# Mutating a nanobody against a hemerythrin-like protein

The helical site on this target, a hemerythrin-like domain-containing protein from Bacteroidota, posed a problem of mixed chemistry. Hydrophobic side chains and a histidine lay among charges of both signs, so a binder had to cover greasy surface without stranding polar groups. Structures and binding effects alike were computed, not measured.

Target sequence: MEGTEIYQIMEKIRWKKEYSSGLNYLDNHRRNYLEIVNELIDIINRKNSTTRLPIVFHRLGFYIEDYFAKKEMAIRDSPTIQLSDYKKEHQRLTGRINEFQEQFRRGDKEICQEMADFMIRWFEEYITRFGPEAPDYMRSKGFE

Starting nanobody sequence: EVQLVESGGGLVQAGGSLRLSCVASGITIRNSILAWYRQPPGNERDWVATIEGKRGSYADSVKGRFTVSRDNAKNTLYLQMNSLEPEDTATYYCWDYKRDIWGQGTLVTVSS

Co-folded model of the target and the binder:
Amino acid sequence: MEGTEIYQIMEKIRWKKEYSSGLNYLDNHRRNYLEIVNELIDIINRKNSTTRLPIVFHRLGFYIEDYFAKKEMAIRDSPTIQLSDYKKEHQRLTGRINEFQEQFRRGDKEICQEMADFMIRWFEEYITRFGPEAPDYMRSKGFE
Amino acid sequence: EVQLVESGGGLVQAGGSLRLSCVASGITIRNSILAWYRQPPGNERDWVATIEGKRGSYADSVKGRFTVSRDNAKNTLYLQMNSLEPEDTATYYCWDYKRDIWGQGTLVTVSS
Repeated sequence: MEGTEIYQIMEKIRWKKEYSSGLNYLDNHRRNYLEIVNELIDIINRKNSTTRLPIVFHRLGFYIEDYFAKKEMAIRDSPTIQLSDYKKEHQRLTGRINEFQEQFRRGDKEICQEMADFMIRWFEEYITRFGPEAPDYMRSKGFE
Repeated sequence: EVQLVESGGGLVQAGGSLRLSCVASGITIRNSILAWYRQPPGNERDWVATIEGKRGSYADSVKGRFTVSRDNAKNTLYLQMNSLEPEDTATYYCWDYKRDIWGQGTLVTVSS
């Protein structure tokens, strides 16, 4: 059981072409999200986790405030977009992040890996589930 | 050389107020993520507040009593502490997130 373990490095997420929505506004928010994931990966890799984690929660809180409400408002009048599907996924992220934050407040210092794994999976599921309808509609309304 | 220097700590009675300052040199704080931490006697360093731009976030234990702010012209981060309680007794540190640089700390003692 005892032996020298080689520390594993979790790889940072690089921007991929398939992450693009075709709309700069949305892509800037997607890049910001992945930057936050990468800061969490840095925390995991440095094993200096609890000092920096409040900053991740700070940034996530404002990401959610800035992005989800604005996107939902931007698409609310579309005759073809099911806004409730977007709201459900946005609430799924927000709810899970709030649970991680509560776990952290209660002193659970071992949440970073599970949180990173969730955030990556949520992002990939989100961009796969929703096609170009929202970015196309937003472009028609003047978003760039 | 990047330095953060805290000041404004001292002895205050419960219910009182203090304002801490953190003067930065060698960096411009306008685009920085900055935070306040505190270390109670004999305990680990705890997060207090974070500021990014005009946006602040706070630990539950200080919400509604503490306000983080900054003055970009003075390159200074502030922590306004109101309704102080003995449990707020700690050495308070400012911290630059990106550079992982700490100040030396300023002691706040809240007496009952």

Residues were numbered sequentially along each chain, not by an antibody scheme. The nanobody's CDR2 loop faced the target's His58 and Phe62, while CDR3 met the target's Glu39, Arg52 and Ile55. Each variant was made from, and compared with, the best design so far, called the incumbent.

## Glutamate 52 to leucine

The binder's Glu52, in CDR2, lay against the target's His58 and hydrogen-bonded to it. With leucine there, the binder was predicted to bind far less avidly than the incumbent. No reliable pose emerged, but leucine's side chain cannot hydrogen-bond, which suggested that the polar contact mattered.

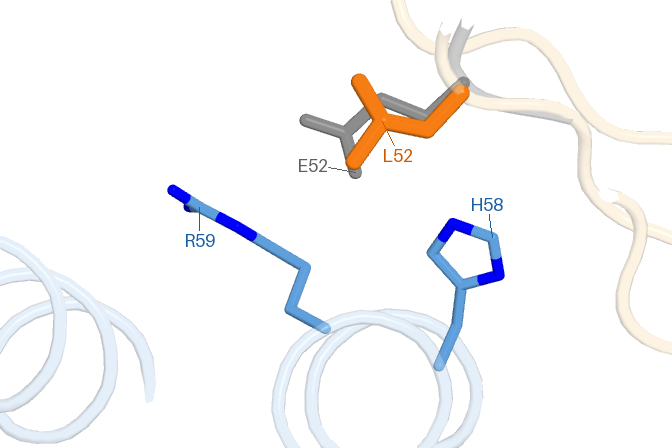
Glutamate 52 (gray) to leucine (orange), laid onto the earlier design's pose, with the target's His58 and Arg59 in blue. Dashes in these pictures mark polar contacts in a single prediction; some don't hold up in repeat predictions, and the text doesn't count them.

## Threonine 50 to serine

Thr50, also in CDR2, rested on the target's Ile55 and His58. Set against the incumbent, the serine variant showed inferior predicted binding. Serine only grazed those residues, the binder's Glu52 lost its contacts with His58, and framework Asp60 stopped packing against the target's Arg105. Threonine's methyl group probably helped seat the loop.

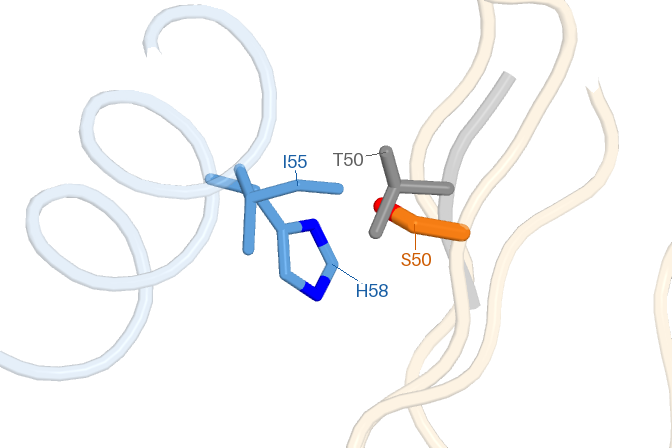
Threonine 50 to serine, with the target's Ile55 and His58.

## Aspartate 100 to tyrosine

Asp100, in CDR3, scarcely reached the target's Arg52. Tyrosine there yielded a looser binder in the prediction. It lay against Arg52 and hydrogen-bonded to it, but the binder lost hydrogen bonds from Glu52 and the Tyr97 backbone, along with Asp60's packing. Accommodating the ring apparently cost more than it gained.

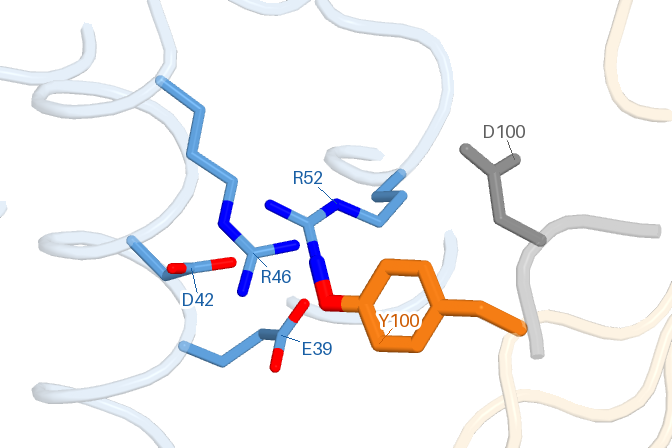
Aspartate 100 to tyrosine, with the target's Glu39, Asp42, Arg46 and Arg52.

## Arginine 55 to threonine

Arg55, in CDR2, leaned on the target's Phe62 and formed a salt bridge with its Asp66. The threonine variant's modelled grip was far looser than before. Threonine merely brushed the target's His58 and Phe62, and was probably too short to replace either interaction.

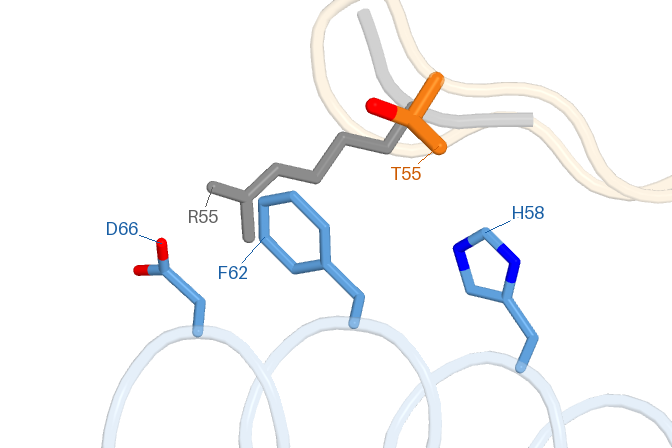
Arginine 55 to threonine, with the target's His58, Phe62 and Asp66.

## Threonine 50 to glycine and glutamate 52 to valine

Both original binder residues contacted the target's His58, and threonine also met its Ile55. Introduced together, glycine and valine were predicted to impair binding severely. The complex could not be modelled with confidence. Lost packing and a lost hydrogen bond were plausible causes, but their shares could not be separated.

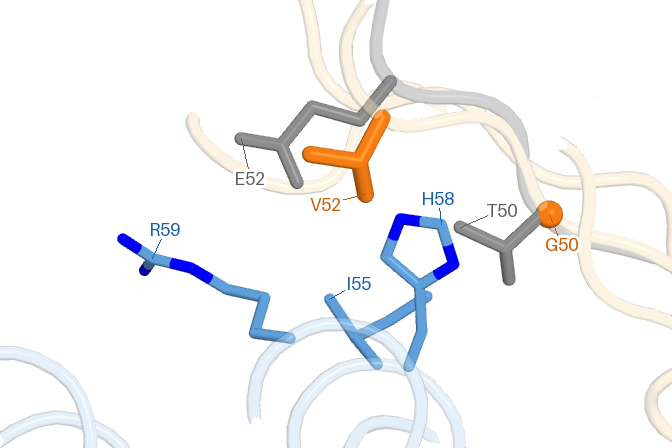
Threonine 50 to glycine and glutamate 52 to valine, laid onto the earlier pose, with the target's Ile55, His58 and Arg59.

## Arginine 55 to tyrosine and serine 57 to threonine

In CDR2, Arg55 engaged the target's Phe62 and Asp66, while Ser57 touched and hydrogen-bonded to the target's His58. With tyrosine and threonine in their places, the binder was expected to bind more avidly, and it became the incumbent.

Tyr55 gave up the salt bridge but spread across the target's His58, Gly61, Phe62 and Glu65, and Thr57 kept serine's contacts. The binder's Glu52 now reached Phe62, and its Tyr97 traded a backbone hydrogen bond to target Arg52 for packing and a hydrogen bond with target Arg59. Framework Asp60 and Trp102 lost packing contacts. Broader coverage of the helix may have outweighed the losses, though this variant could not credit either mutation alone.

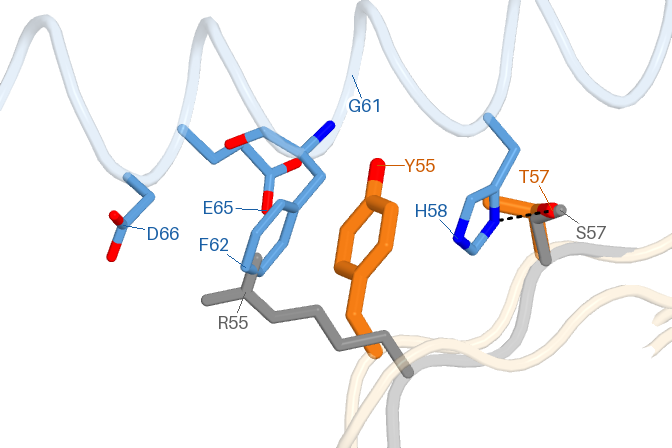
Arginine 55 to tyrosine and serine 57 to threonine, with the target's His58, Gly61, Phe62, Glu65 and Asp66.

## Aspartate 100 to asparagine

In the new incumbent, Asp100 formed a salt bridge with the target's Arg52. The asparagine variant's computed binding was practically indistinguishable from the incumbent's, and aspartate stayed. Asparagine hardly touched Arg52, which implied that the bridge added little, as is common for ion pairs competing with water.

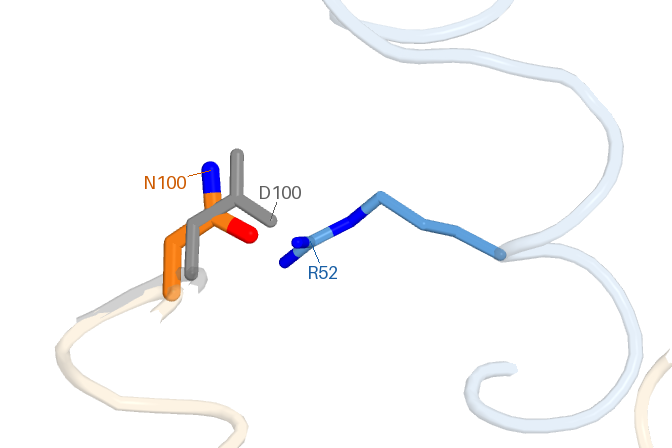
Aspartate 100 to asparagine, with the target's Arg52.

## Isoleucine 51 to glycine

Ile51, in CDR2, made only glancing contact with the target's His58. Glycine there was predicted to yield a far looser binder. No dependable pose was obtained, and the old contact did not explain so large a loss. Isoleucine may have braced the loop from within, whereas glycine would leave it flexible.

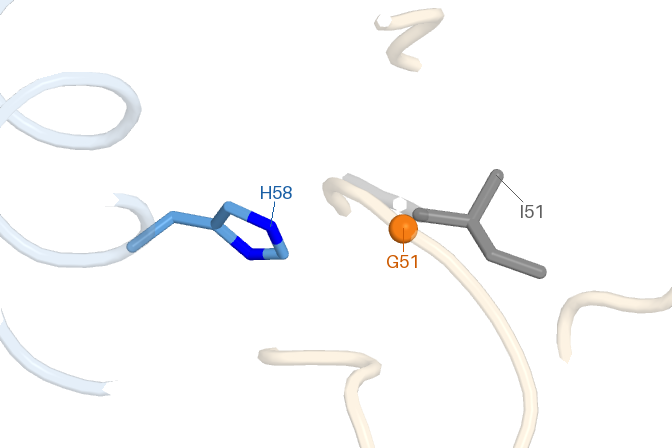
Isoleucine 51 to glycine, laid onto the earlier pose, with the target's His58.

## Tyrosine 55 to serine

The binder's Tyr55 covered the target's His58, Gly61, Phe62 and Glu65. With serine, the predicted grip was much looser than before. Serine only skimmed His58 and Phe62, and the binder's Glu52 lost its hydrogen bond. Like threonine earlier, serine seemed too small to span the gap.

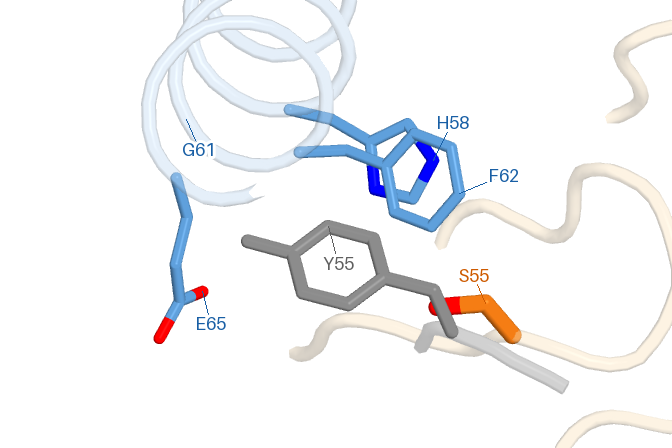
Tyrosine 55 to serine, with the target's His58, Gly61, Phe62 and Glu65.

## Glycine 56 to arginine

Gly56, in CDR2, just brushed the target's His58. When introduced there, arginine improved predicted binding and was carried forward. It made equally little contact with His58, so the contacts left the gain unexplained. Replacing a flexible glycine may have steadied the loop.

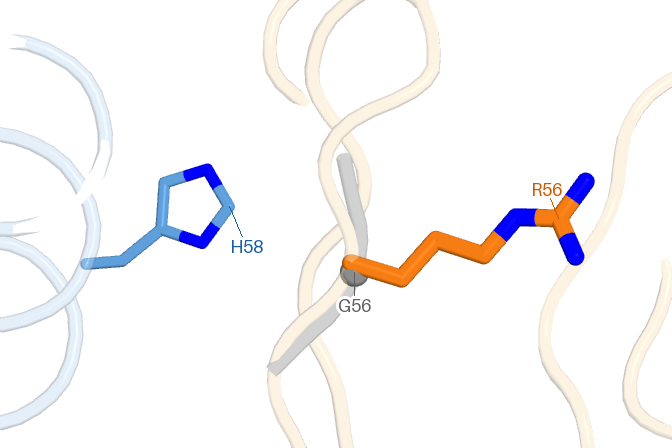
Glycine 56 to arginine, with the target's His58.

## Tyrosine 97 to histidine

Tyr97, in CDR3, lay against the target's Glu39, Ile55 and Arg59, hydrogen-bonding to both charged residues. The binder with histidine was predicted to bind more avidly than the incumbent, and replaced it. His97 still touched Glu39 and Arg59, but kept only the hydrogen bond to Glu39 and no longer packed against Ile55. The gain thus came without added contacts; perhaps the smaller polar ring fitted more easily between the charges.

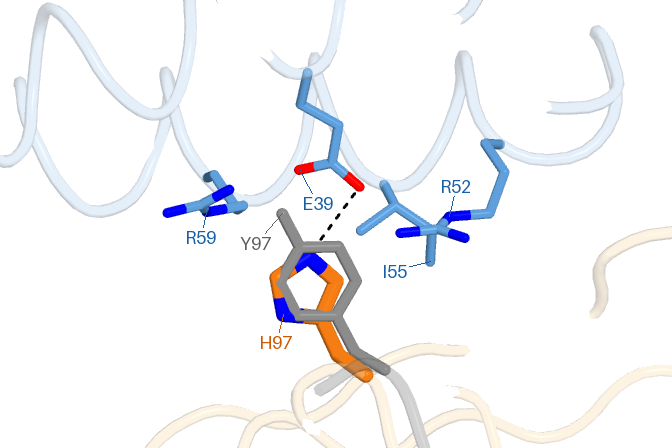
Tyrosine 97 to histidine, with the target's Glu39, Arg52, Ile55 and Arg59.

## Aspartate 100 to leucine

The binder's Asp100 still paired with the target's Arg52. Compared with the incumbent, the leucine variant had inferior computed binding. Leucine scarcely met Arg52, but neither had the tolerated asparagine. Taken with the tyrosine result, this suggested that a small polar side chain mattered more than charge.

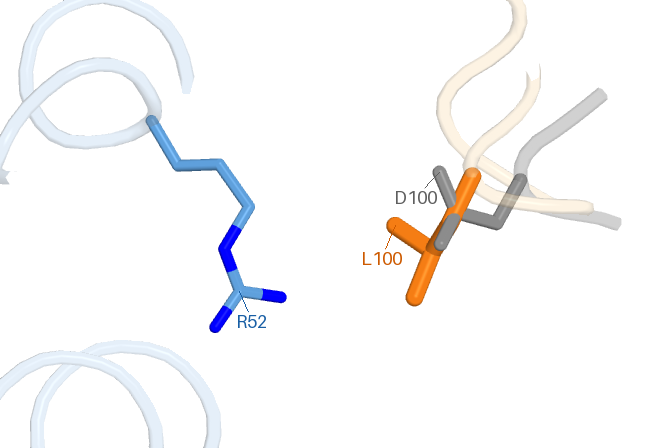
Aspartate 100 to leucine, with the target's Arg52.

## Tyrosine 55 to arginine

The binder's Tyr55 lay along the target helix from His58 to Glu65. Restoring the original arginine yielded a looser binder in the model. Arginine contacted the target's His58, Gly61 and Phe62 and formed a salt bridge with Glu65. Because the binder kept Thr57, this comparison isolated tyrosine's advantage, which probably came from a rigid ring covering the helix better than a flexible chain.

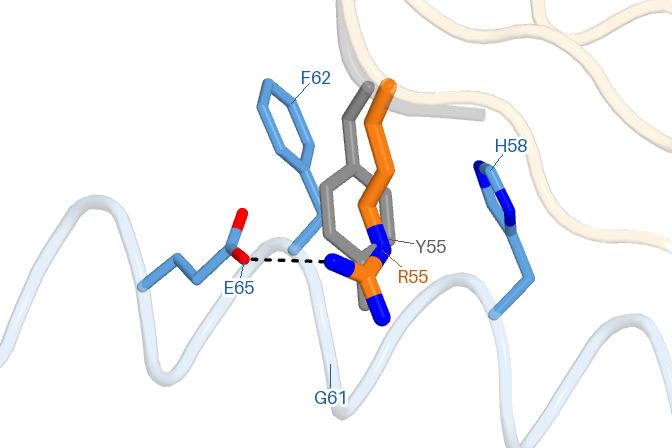
Tyrosine 55 to arginine, with the target's His58, Gly61, Phe62 and Glu65.

## Glutamate 52 to phenylalanine

The binder's Glu52 touched the target's His58 and Phe62 and hydrogen-bonded to the histidine. The phenylalanine variant's computed grip was far looser than before. As with leucine, no trustworthy pose emerged. Hydrophobic bulk apparently could not substitute for a polar partner to His58.

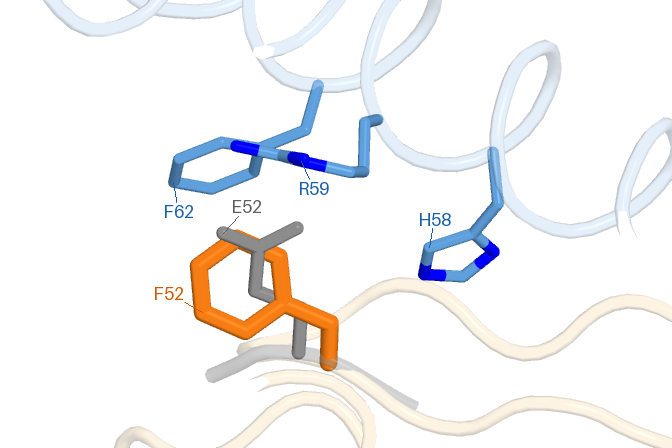
Glutamate 52 to phenylalanine, laid onto the earlier pose, with the target's His58, Arg59 and Phe62.

## Glutamate 52 to methionine and threonine 57 to asparagine

The binder's Glu52 and Thr57 each hydrogen-bonded to the target's His58. Introduced together, methionine and asparagine greatly impaired predicted binding. Met52 lay against the target's His58, Arg59 and Phe62, and Asn57 still touched His58, but both hydrogen bonds vanished, and the binder's Tyr55 lost its packing against target Gly61. The missing bonds were the likely cause, though neither mutation was tested alone.

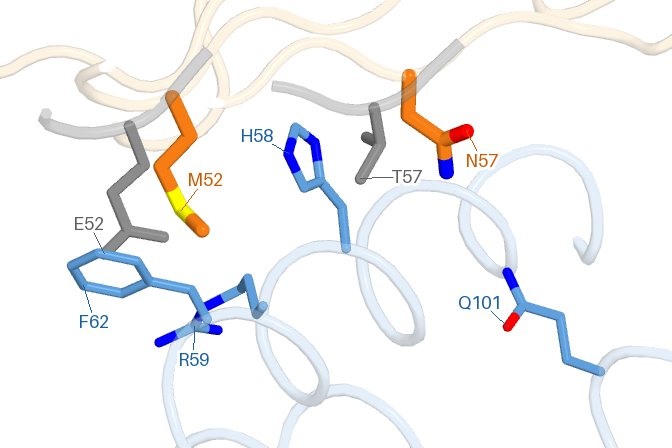
Glutamate 52 to methionine and threonine 57 to asparagine, with the target's His58, Arg59, Phe62 and Gln101.

## The final design and what the predictions favored

The best design carried arginine 55 to tyrosine, glycine 56 to arginine, serine 57 to threonine and tyrosine 97 to histidine. It was predicted to bind far better than the starting nanobody, and its interface was modelled with confidence.

Final sequence: EVQLVESGGGLVQAGGSLRLSCVASGITIRNSILAWYRQPPGNERDWVATIEGKYRTYADSVKGRFTVSRDNAKNTLYLQMNSLEPEDTATYYCWDHKRDIWGQGTLVTVSS

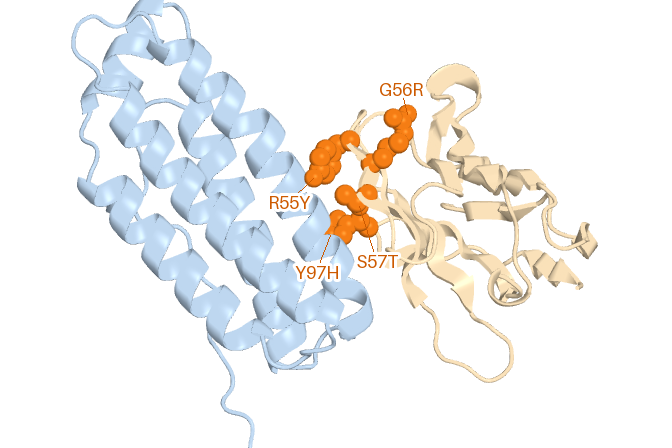
The whole final complex, with the target pale blue, the binder pale orange and the side chains that differ from the start as orange spheres.

The predictions favored a CDR2 built around the target's His58, with hydrogen bonds from the binder's Glu52 and Thr57, close packing from Thr50, and a broad aromatic ring at position 55. They also preferred isoleucine at 51 and arginine at 56 to glycine, despite little direct contact.

In CDR3, they favored histidine at 97, beside the target's Glu39 and Arg59, and a small polar residue at 100. The binder's Ile33, Tyr37, Trp47, Asp60 and Trp95 also contacted the target, but their importance went untested.

The changes to avoid, on these predictions, were hydrophobic replacements at binder position 52, short side chains at 55, trimming at 50 or 51, and bulky or greasy residues at 100. An extra salt bridge or contact was not in itself a sign of better predicted binding.